User: The target is a bacterial ketopantoate reductase family protein, with this sequence: MVNVGINQTSAILRAPYNVFQSVPSSYEWAEATMREVVALSQKIGANLTEEDVASFRPILHNMSPNGKTSMLQDVEAGRKTEVEYLAGTVIELGKKYGVSTPINEQLYKIIRIMEDMKTH
The starting nanobody, numbered sequentially along its chain, is: QVQLVESGGGSVQAGGSLRLSCAASGYTRYIAAMAWFRQAPGKGDERVAVIYPLLGLTNYADSVKGRFTISQDNAKNTVYLQMNSLKPEDTALYYCASANRPNLRDDFDNWGQGTQVTVSS

Backbone model:
Amino acid sequence: MVNVGINQTSAILRAPYNVFQSVPSSYEWAEATMREVVALSQKIGANLTEEDVASFRPILHNMSPNGKTSMLQDVEAGRKTEVEYLAGTVIELGKKYGVSTPINEQLYKIIRIMEDMKTH
Amino acid sequence: QVQLVESGGGSVQAGGSLRLSCAASGYTRYIAAMAWFRQAPGKGDERVAVIYPLLGLTNYADSVKGRFTISQDNAKNTVYLQMNSLKPEDTALYYCASANRPNLRDDFDNWGQGTQVTVSS
């Protein structure tokens, strides 16, 4: 769940952790992305909650400000990212269980465009 | 490619417990789903449990819900199936599978060879 929200948002923003620590709308976007996984969990029977989303805030606050997610590092290096295994998996499960995943769909498109731009 | 090796099968009396392991090796960074399947003699395959490692989500067949638990070891690329309150009808060849991405039909890309579980009354 956290990787779905933080890694993908950091990749499209090219943002180290300090952006999430200092720019509220960046973290609000990441949380909105995580909430699609929460909704999916309710259909699957895994029972994630809003409390699980909120539990990462203190952890993020203690992360190294100049640190980068693995997905941001892949983007910067021109490597294939884990988007298929993050947003891609969320989208496919959303289709299977009838859960709307519009934020992950946008993240998937943007990250795939970024990957394809580096190969052209 | 991903290679899957199961272990932990054996014989146990009804009401007993076993823990199966599925060790994944090779290109394991991009596993979207791992599952345990079973095949009883003369029956089709049943997906017993599935885990989505990067999402932290699990799902179970109704026949095992509350008795079996799928879990993962973050450091070892290993998925476990803890089987409690075993019944004779749980007797089957148990095997694991992995998928690079989930699909609508639950097609899996890689399959283990399986480990036998026998539950006697």

Model: Nothing here is measured in a lab: the structures are predictions, and every effect is judged from the computed interface.

User: The first design combines L55F and L57D in CDR2 with L104I in CDR3. L55 contacts target M1, T89 and V90, L57 lies against target V37, L40, S41 and L48, and L104 grazes target E92 and K96. What happens?

Model: Predicted affinity is lower, and no reliable pose emerges. Aspartate probably suits that mostly hydrophobic patch poorly, though the mutations cannot be separated. The start remains the running best.

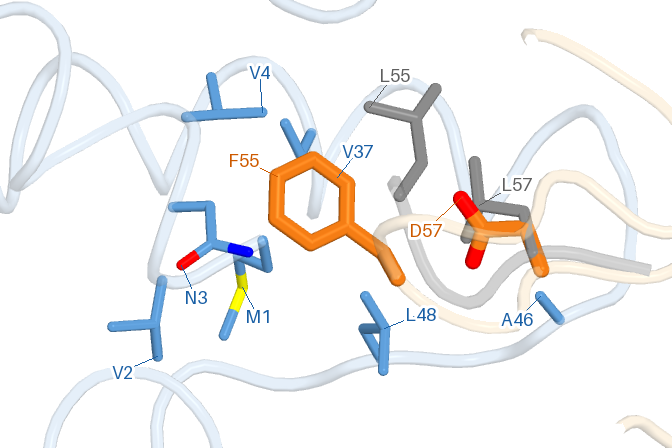
L55F and L57D overlaid on the earlier pose near target M1, V37 and L48, with old side chains gray, new ones orange and target residues blue. Dashes in these pictures mark polar contacts in a single prediction; only those that persist from model to model count as bonds in the text.

User: What about R29S, A32L, Y52F and D106S? In CDR1, R29 forms salt bridges with target D74 and E82, and A32 touches target Y85. Y52 meets target L93, and D106 pairs with target K96.

Model: The modelled interface deteriorates, leaving the binder's placement uncertain. Losing charged partners for the target may contribute, but no mutation is tested alone.

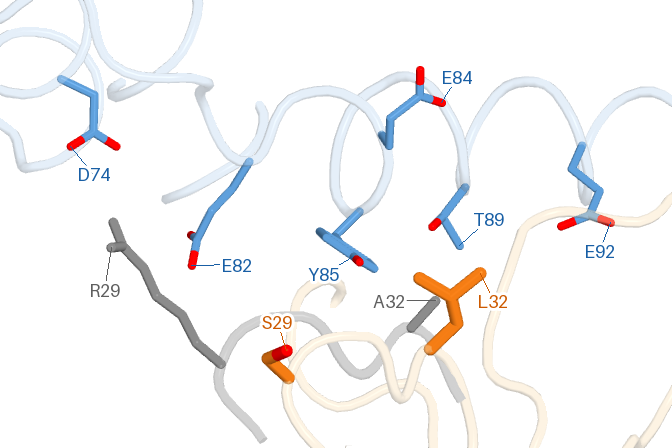
A32L and R29S with target D74, E82 and Y85.

User: And R105G? This CDR3 arginine has no consistent target contact.

Model: Predicted affinity increases greatly, making this the running best. G105 only brushes target L93, but binder P102 now rests against target Y85. Removing a bulky, charged side chain may let the loop settle closer.

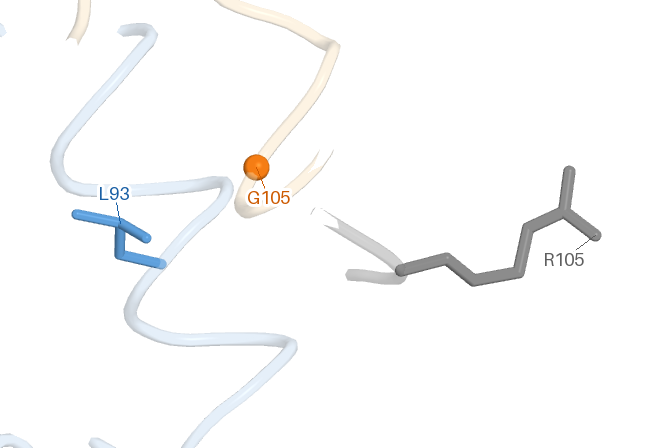
R105G near target L93, with the old binder overlaid on the new pose.

User: With G105 in place, what do R29K, N59M and P102S do? R29 pairs with target D74, N59 touches target I44 and hydrogen-bonds to its backbone, and P102 sits against target E84 and Y85.

Model: Predicted affinity decreases. K29 has no lasting contact, M59 touches I44 without the hydrogen bond, and S102 shifts to target T89. The lost polar contacts may outweigh gains such as a salt bridge between binder R101 and target E92.

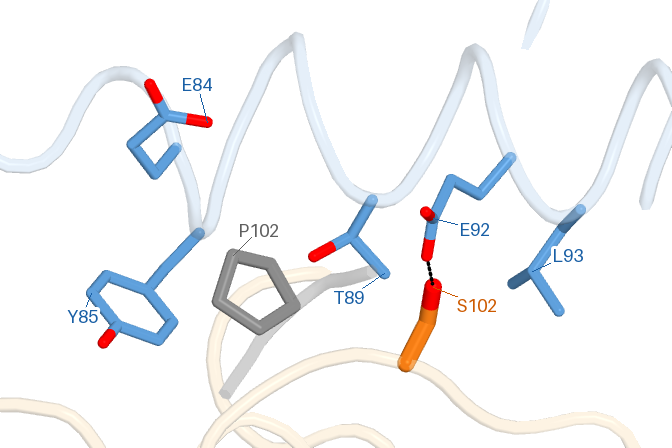
P102S with target E84, Y85 and T89.

User: How about F108Y, where the phenylalanine makes no regular contact with the target?

Model: Predicted affinity is lower. Y108 also stays off the target, while binder R29 loses its salt bridge to target D74. Local contacts do not explain this.

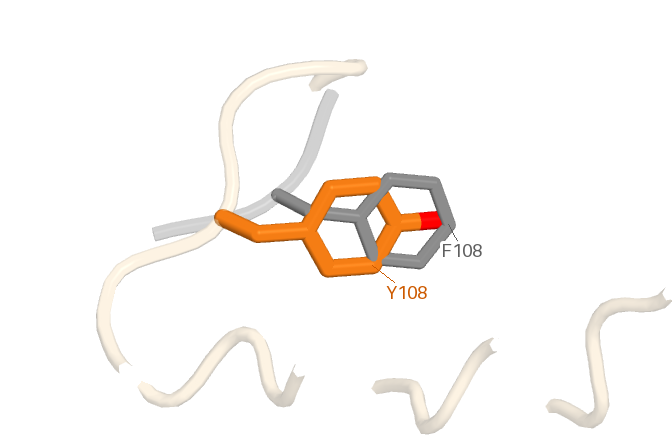
F108Y, with no target residue close enough to draw.

User: Next is L55G. The leucine nestles against target T89 and V90 and shares a backbone hydrogen bond with target M1.

Model: The modelled interface deteriorates sharply, with no dependable pose. Glycine could still make the backbone bond, so the likely costs are lost hydrophobic packing and a floppier loop.

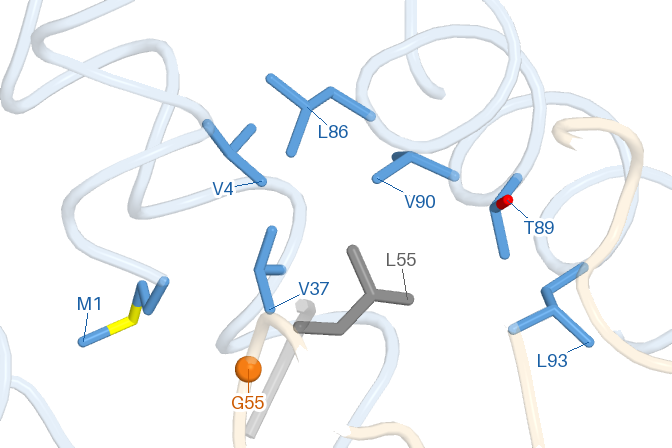
L55G overlaid on the earlier pose near target M1, T89 and V90.

User: And if that same leucine takes the mutation L55K?

Model: Predicted affinity is far lower, again without a trustworthy pose. Lysine supplies length but would put a charge in largely nonpolar surroundings, suggesting that this site needs hydrophobic character as well as volume.

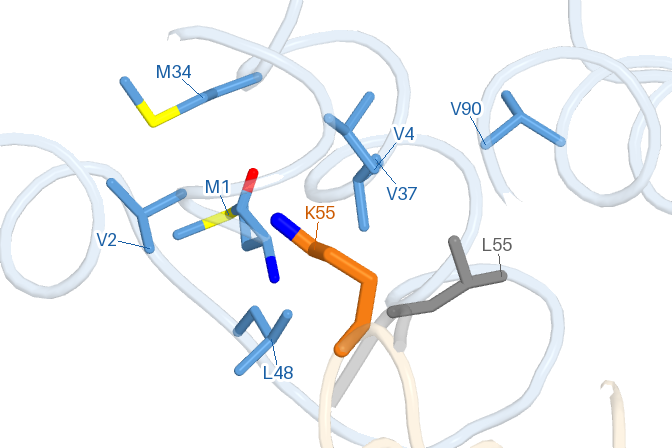
L55K overlaid on the earlier pose near target V4, V37 and V90.

User: What follows from Y52V, N59S, P102S and N103I? Y52 touches target L93, N59 bonds to target I44, P102 meets target E84 and Y85, and N103 skims target E92.

Model: Predicted affinity decreases steeply, and the binder finds no convincing position. Shorter side chains at 52 and 59 may fail to reach the target, though any of these mutations could be responsible.

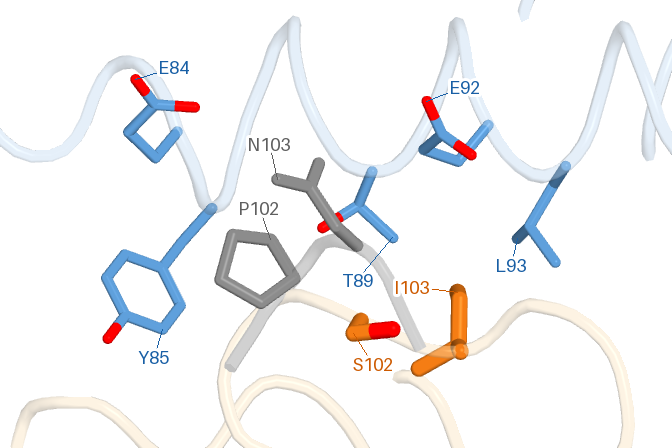
P102S and N103I overlaid on the earlier pose near target E84, Y85 and E92.

User: Consider A32R, L55F and N103W. A32 touches target Y85, L55 lies against target T89 and V90, and N103 just reaches target E92.

Model: The modelled interface deteriorates badly and yields no reliable pose. Every replacement is larger than the original, so crowding is plausible, although its source is unclear.

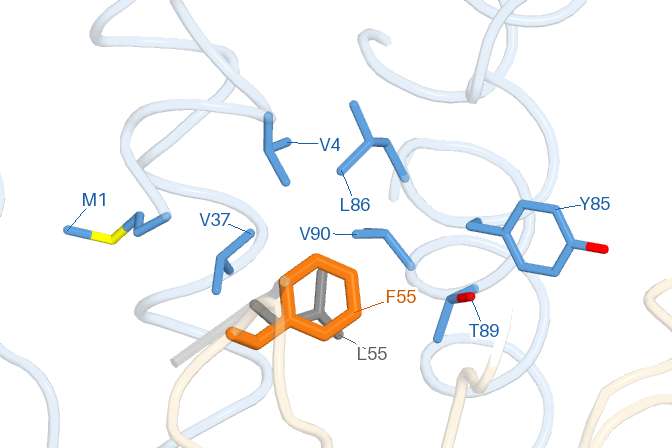
L55F with target M1, V37, T89 and V90.

User: What does I31L do in CDR1, where the isoleucine only grazes target Y85?

Model: Predicted affinity is lower. L31 grazes Y85 too, but binder P102 trades that tyrosine for target G88. The different branching may subtly rearrange the neighboring loops.

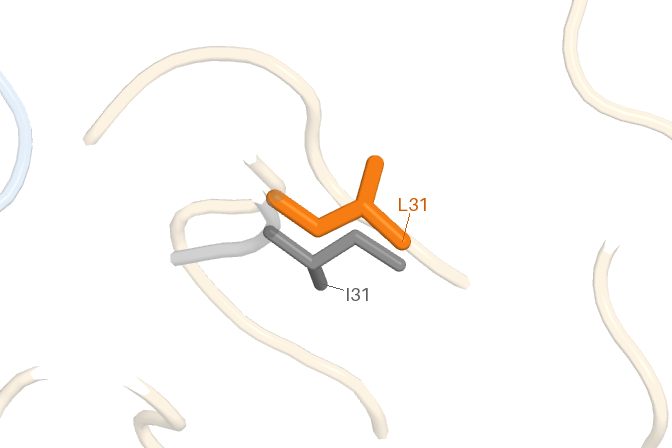
I31L, with no target residue near enough to show.

User: Now take L57A, T58N, N59I and D106K. L57 covers target V37, L40, S41 and L48, T58 brushes target I44 and A46, N59 bonds to I44, and D106 engages target K96 and Y97.

Model: Predicted affinity decreases. N58 gains hydrogen bonds with target N47, and I59 touches I44 and A46 without the old bond. A57 retains only L48, K106 loses its partners, and binder N100 and P102 release target Y85. Reduced packing and a lysine near K96 could both contribute.

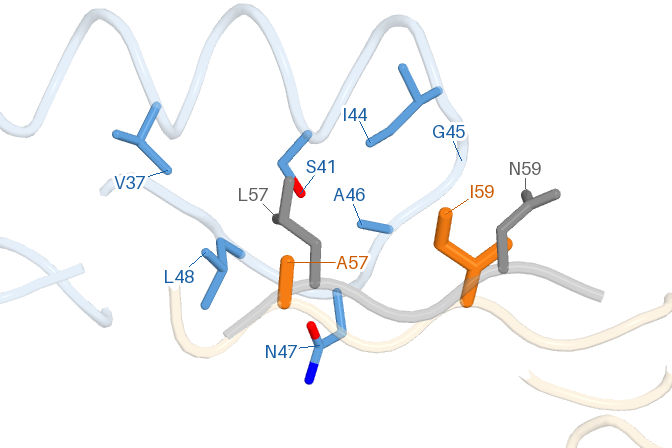
L57A and N59I with target V37, I44 and L48.

User: What about L54P, L57I and L104V? L54 rests on target Y85 and L86, L57 covers the target patch from V37 to L48, and L104 has no stable contact.

Model: The modelled interface improves, and this becomes the running best. P54 keeps Y85, I57 swaps target L48 for I44, and V104 reaches target K96. Binder L55 adds target V37, while G56 and T58 make backbone hydrogen bonds with target N47. A better-seated CDR2 may offset P102 leaving target E84 and Y85, but the credit belongs to the combination.

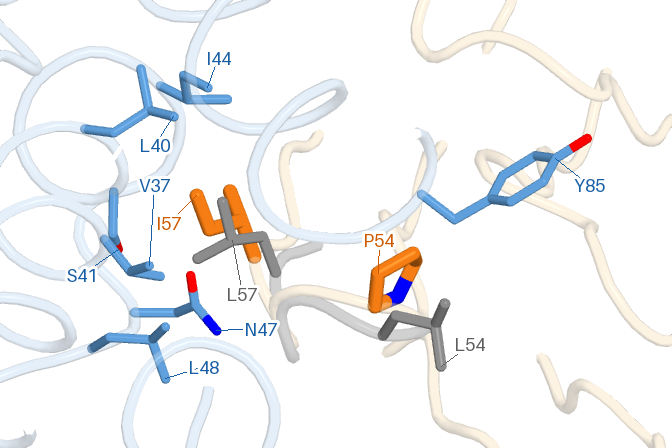
L57I and L54P with target V37, L40, I44 and Y85.

User: On that background, how do P53I, G56D, R101P and D106T fare? P53 and D106 have no persistent contact here, G56 bonds to target N47, and R101 skims target E92.

Model: Predicted affinity is higher, so all four carry forward in the running best. I53 brushes target Y85, D56 keeps the backbone bond to N47, P101 meets target E84, and T106 stays free. Binder G105 gains a backbone hydrogen bond to target K96, while P102 leaves target T89, E92 and L93. Proline may help shape CDR3, though its effect is not isolated.

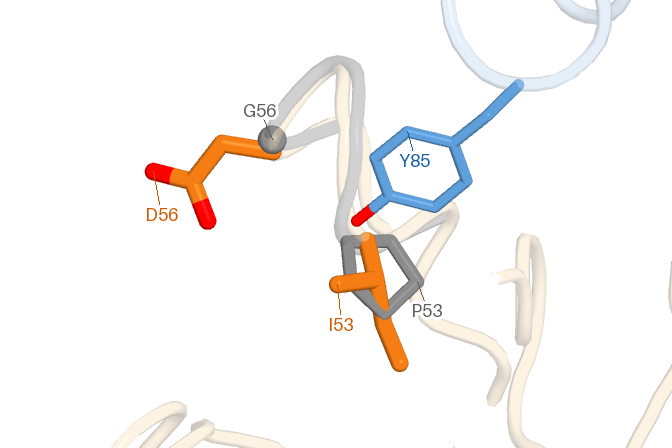
G56D and P53I with target Y85.

User: And P54I? The proline now presses against target Y85 and T89 and has a backbone hydrogen bond with target M1.

Model: Predicted affinity is much lower. I54 keeps the M1 bond but exchanges Y85 and T89 for target L86. Binder T106 reaches target K96, yet G105 loses its bond there. Both leucine and proline at 54 touch Y85, so isoleucine's branching next to the backbone may hinder that fit.

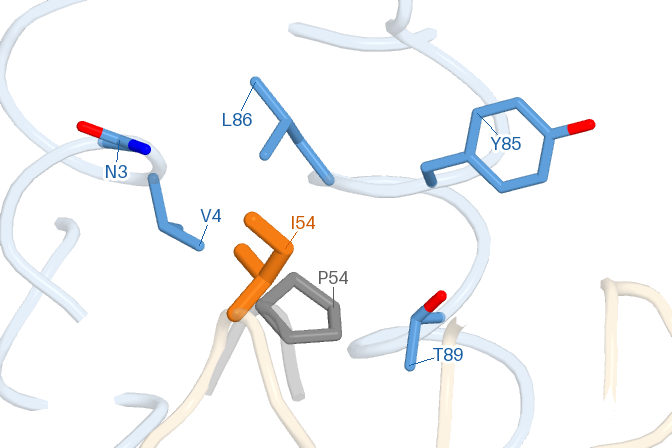
P54I with target Y85, L86 and T89.

User: What comes of Y30R, A32T, L55M and G105S? Y30 lies against target E82 and Y85, A32 touches Y85, L55 contacts target M1, V37, T89 and V90, and G105 bonds to target K96.

Model: The modelled interface deteriorates. R30 adds a salt bridge to E82 and a hydrogen bond to Y85, T32 keeps its contact, and M55 extends to target L93. However, S105 loses the K96 bond, binder P101 leaves target E84, and binder R29 loses both salt bridges. The adjacent arginines may compete, so a new salt bridge need not be a net gain.

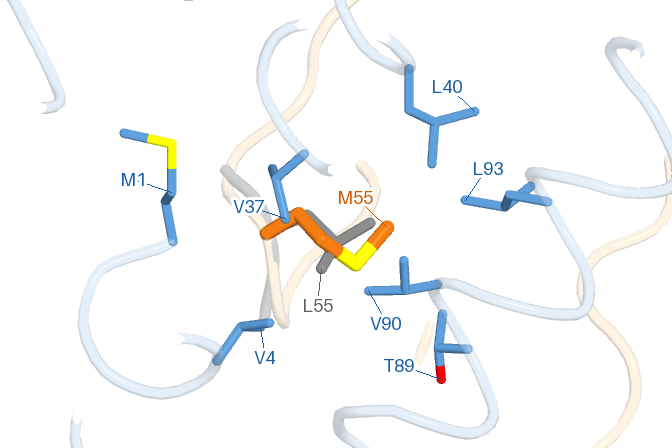
L55M with target V37, T89, V90 and L93.

User: What about Y52L, D56Y and P101L? Y52 spans target I44 and L93, D56 bonds through its backbone to target N47, and P101 touches target E84.

Model: Predicted affinity decreases dramatically, and no credible pose remains. Losing the aromatic ring at 52 or proline's rigidity at 101 could matter, as could added bulk at 56. The running best stands.

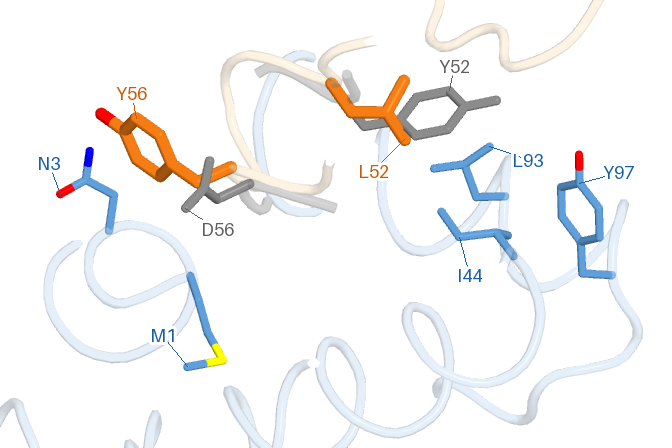
Y52L and D56Y overlaid on the earlier pose near target I44, L93 and Y97.

User: Which design is best overall, and what does this target want?

Model: The best carries P53I, L54P, G56D, L57I, R101P, L104V, R105G and D106T, with a confidently modelled interface and far higher predicted affinity than the start: QVQLVESGGGSVQAGGSLRLSCAASGYTRYIAAMAWFRQAPGKGDERVAVIYIPLDITNYADSVKGRFTISQDNAKNTVYLQMNSLKPEDTALYYCASANPPNVGTDFDNWGQGTQVTVSS

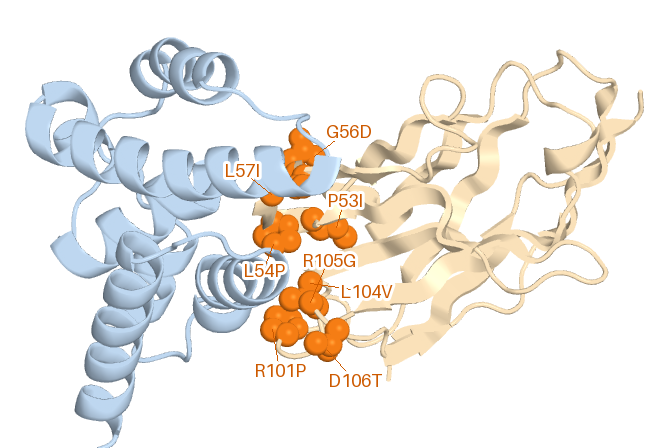
The final complex, with the target pale blue, the binder pale orange and side chains that differ from the start as orange spheres.

The predictions favor a hydrophobic CDR2 against the target's helices: L55 on target V37, T89 and V90, I57 on target V37, L40, S41 and I44, and P54 on target Y85 and T89. Backbone hydrogen bonds to target M1 and N47 accompany this packing.

Around that core, they favor glycine at 105, whose backbone reaches target K96. Grouped mutations give weaker support for keeping R29 opposite target D74 and E82, Y30 and a small residue at 32 against target Y85, an aromatic side chain at 52, and N59 beside target I44.

They disfavor glycine or lysine at 55, isoleucine at 54, arginine at 105, and probably a charged or tiny residue at 57. Even conservative mutations with little or no target contact, such as I31L and F108Y, can lower predicted affinity.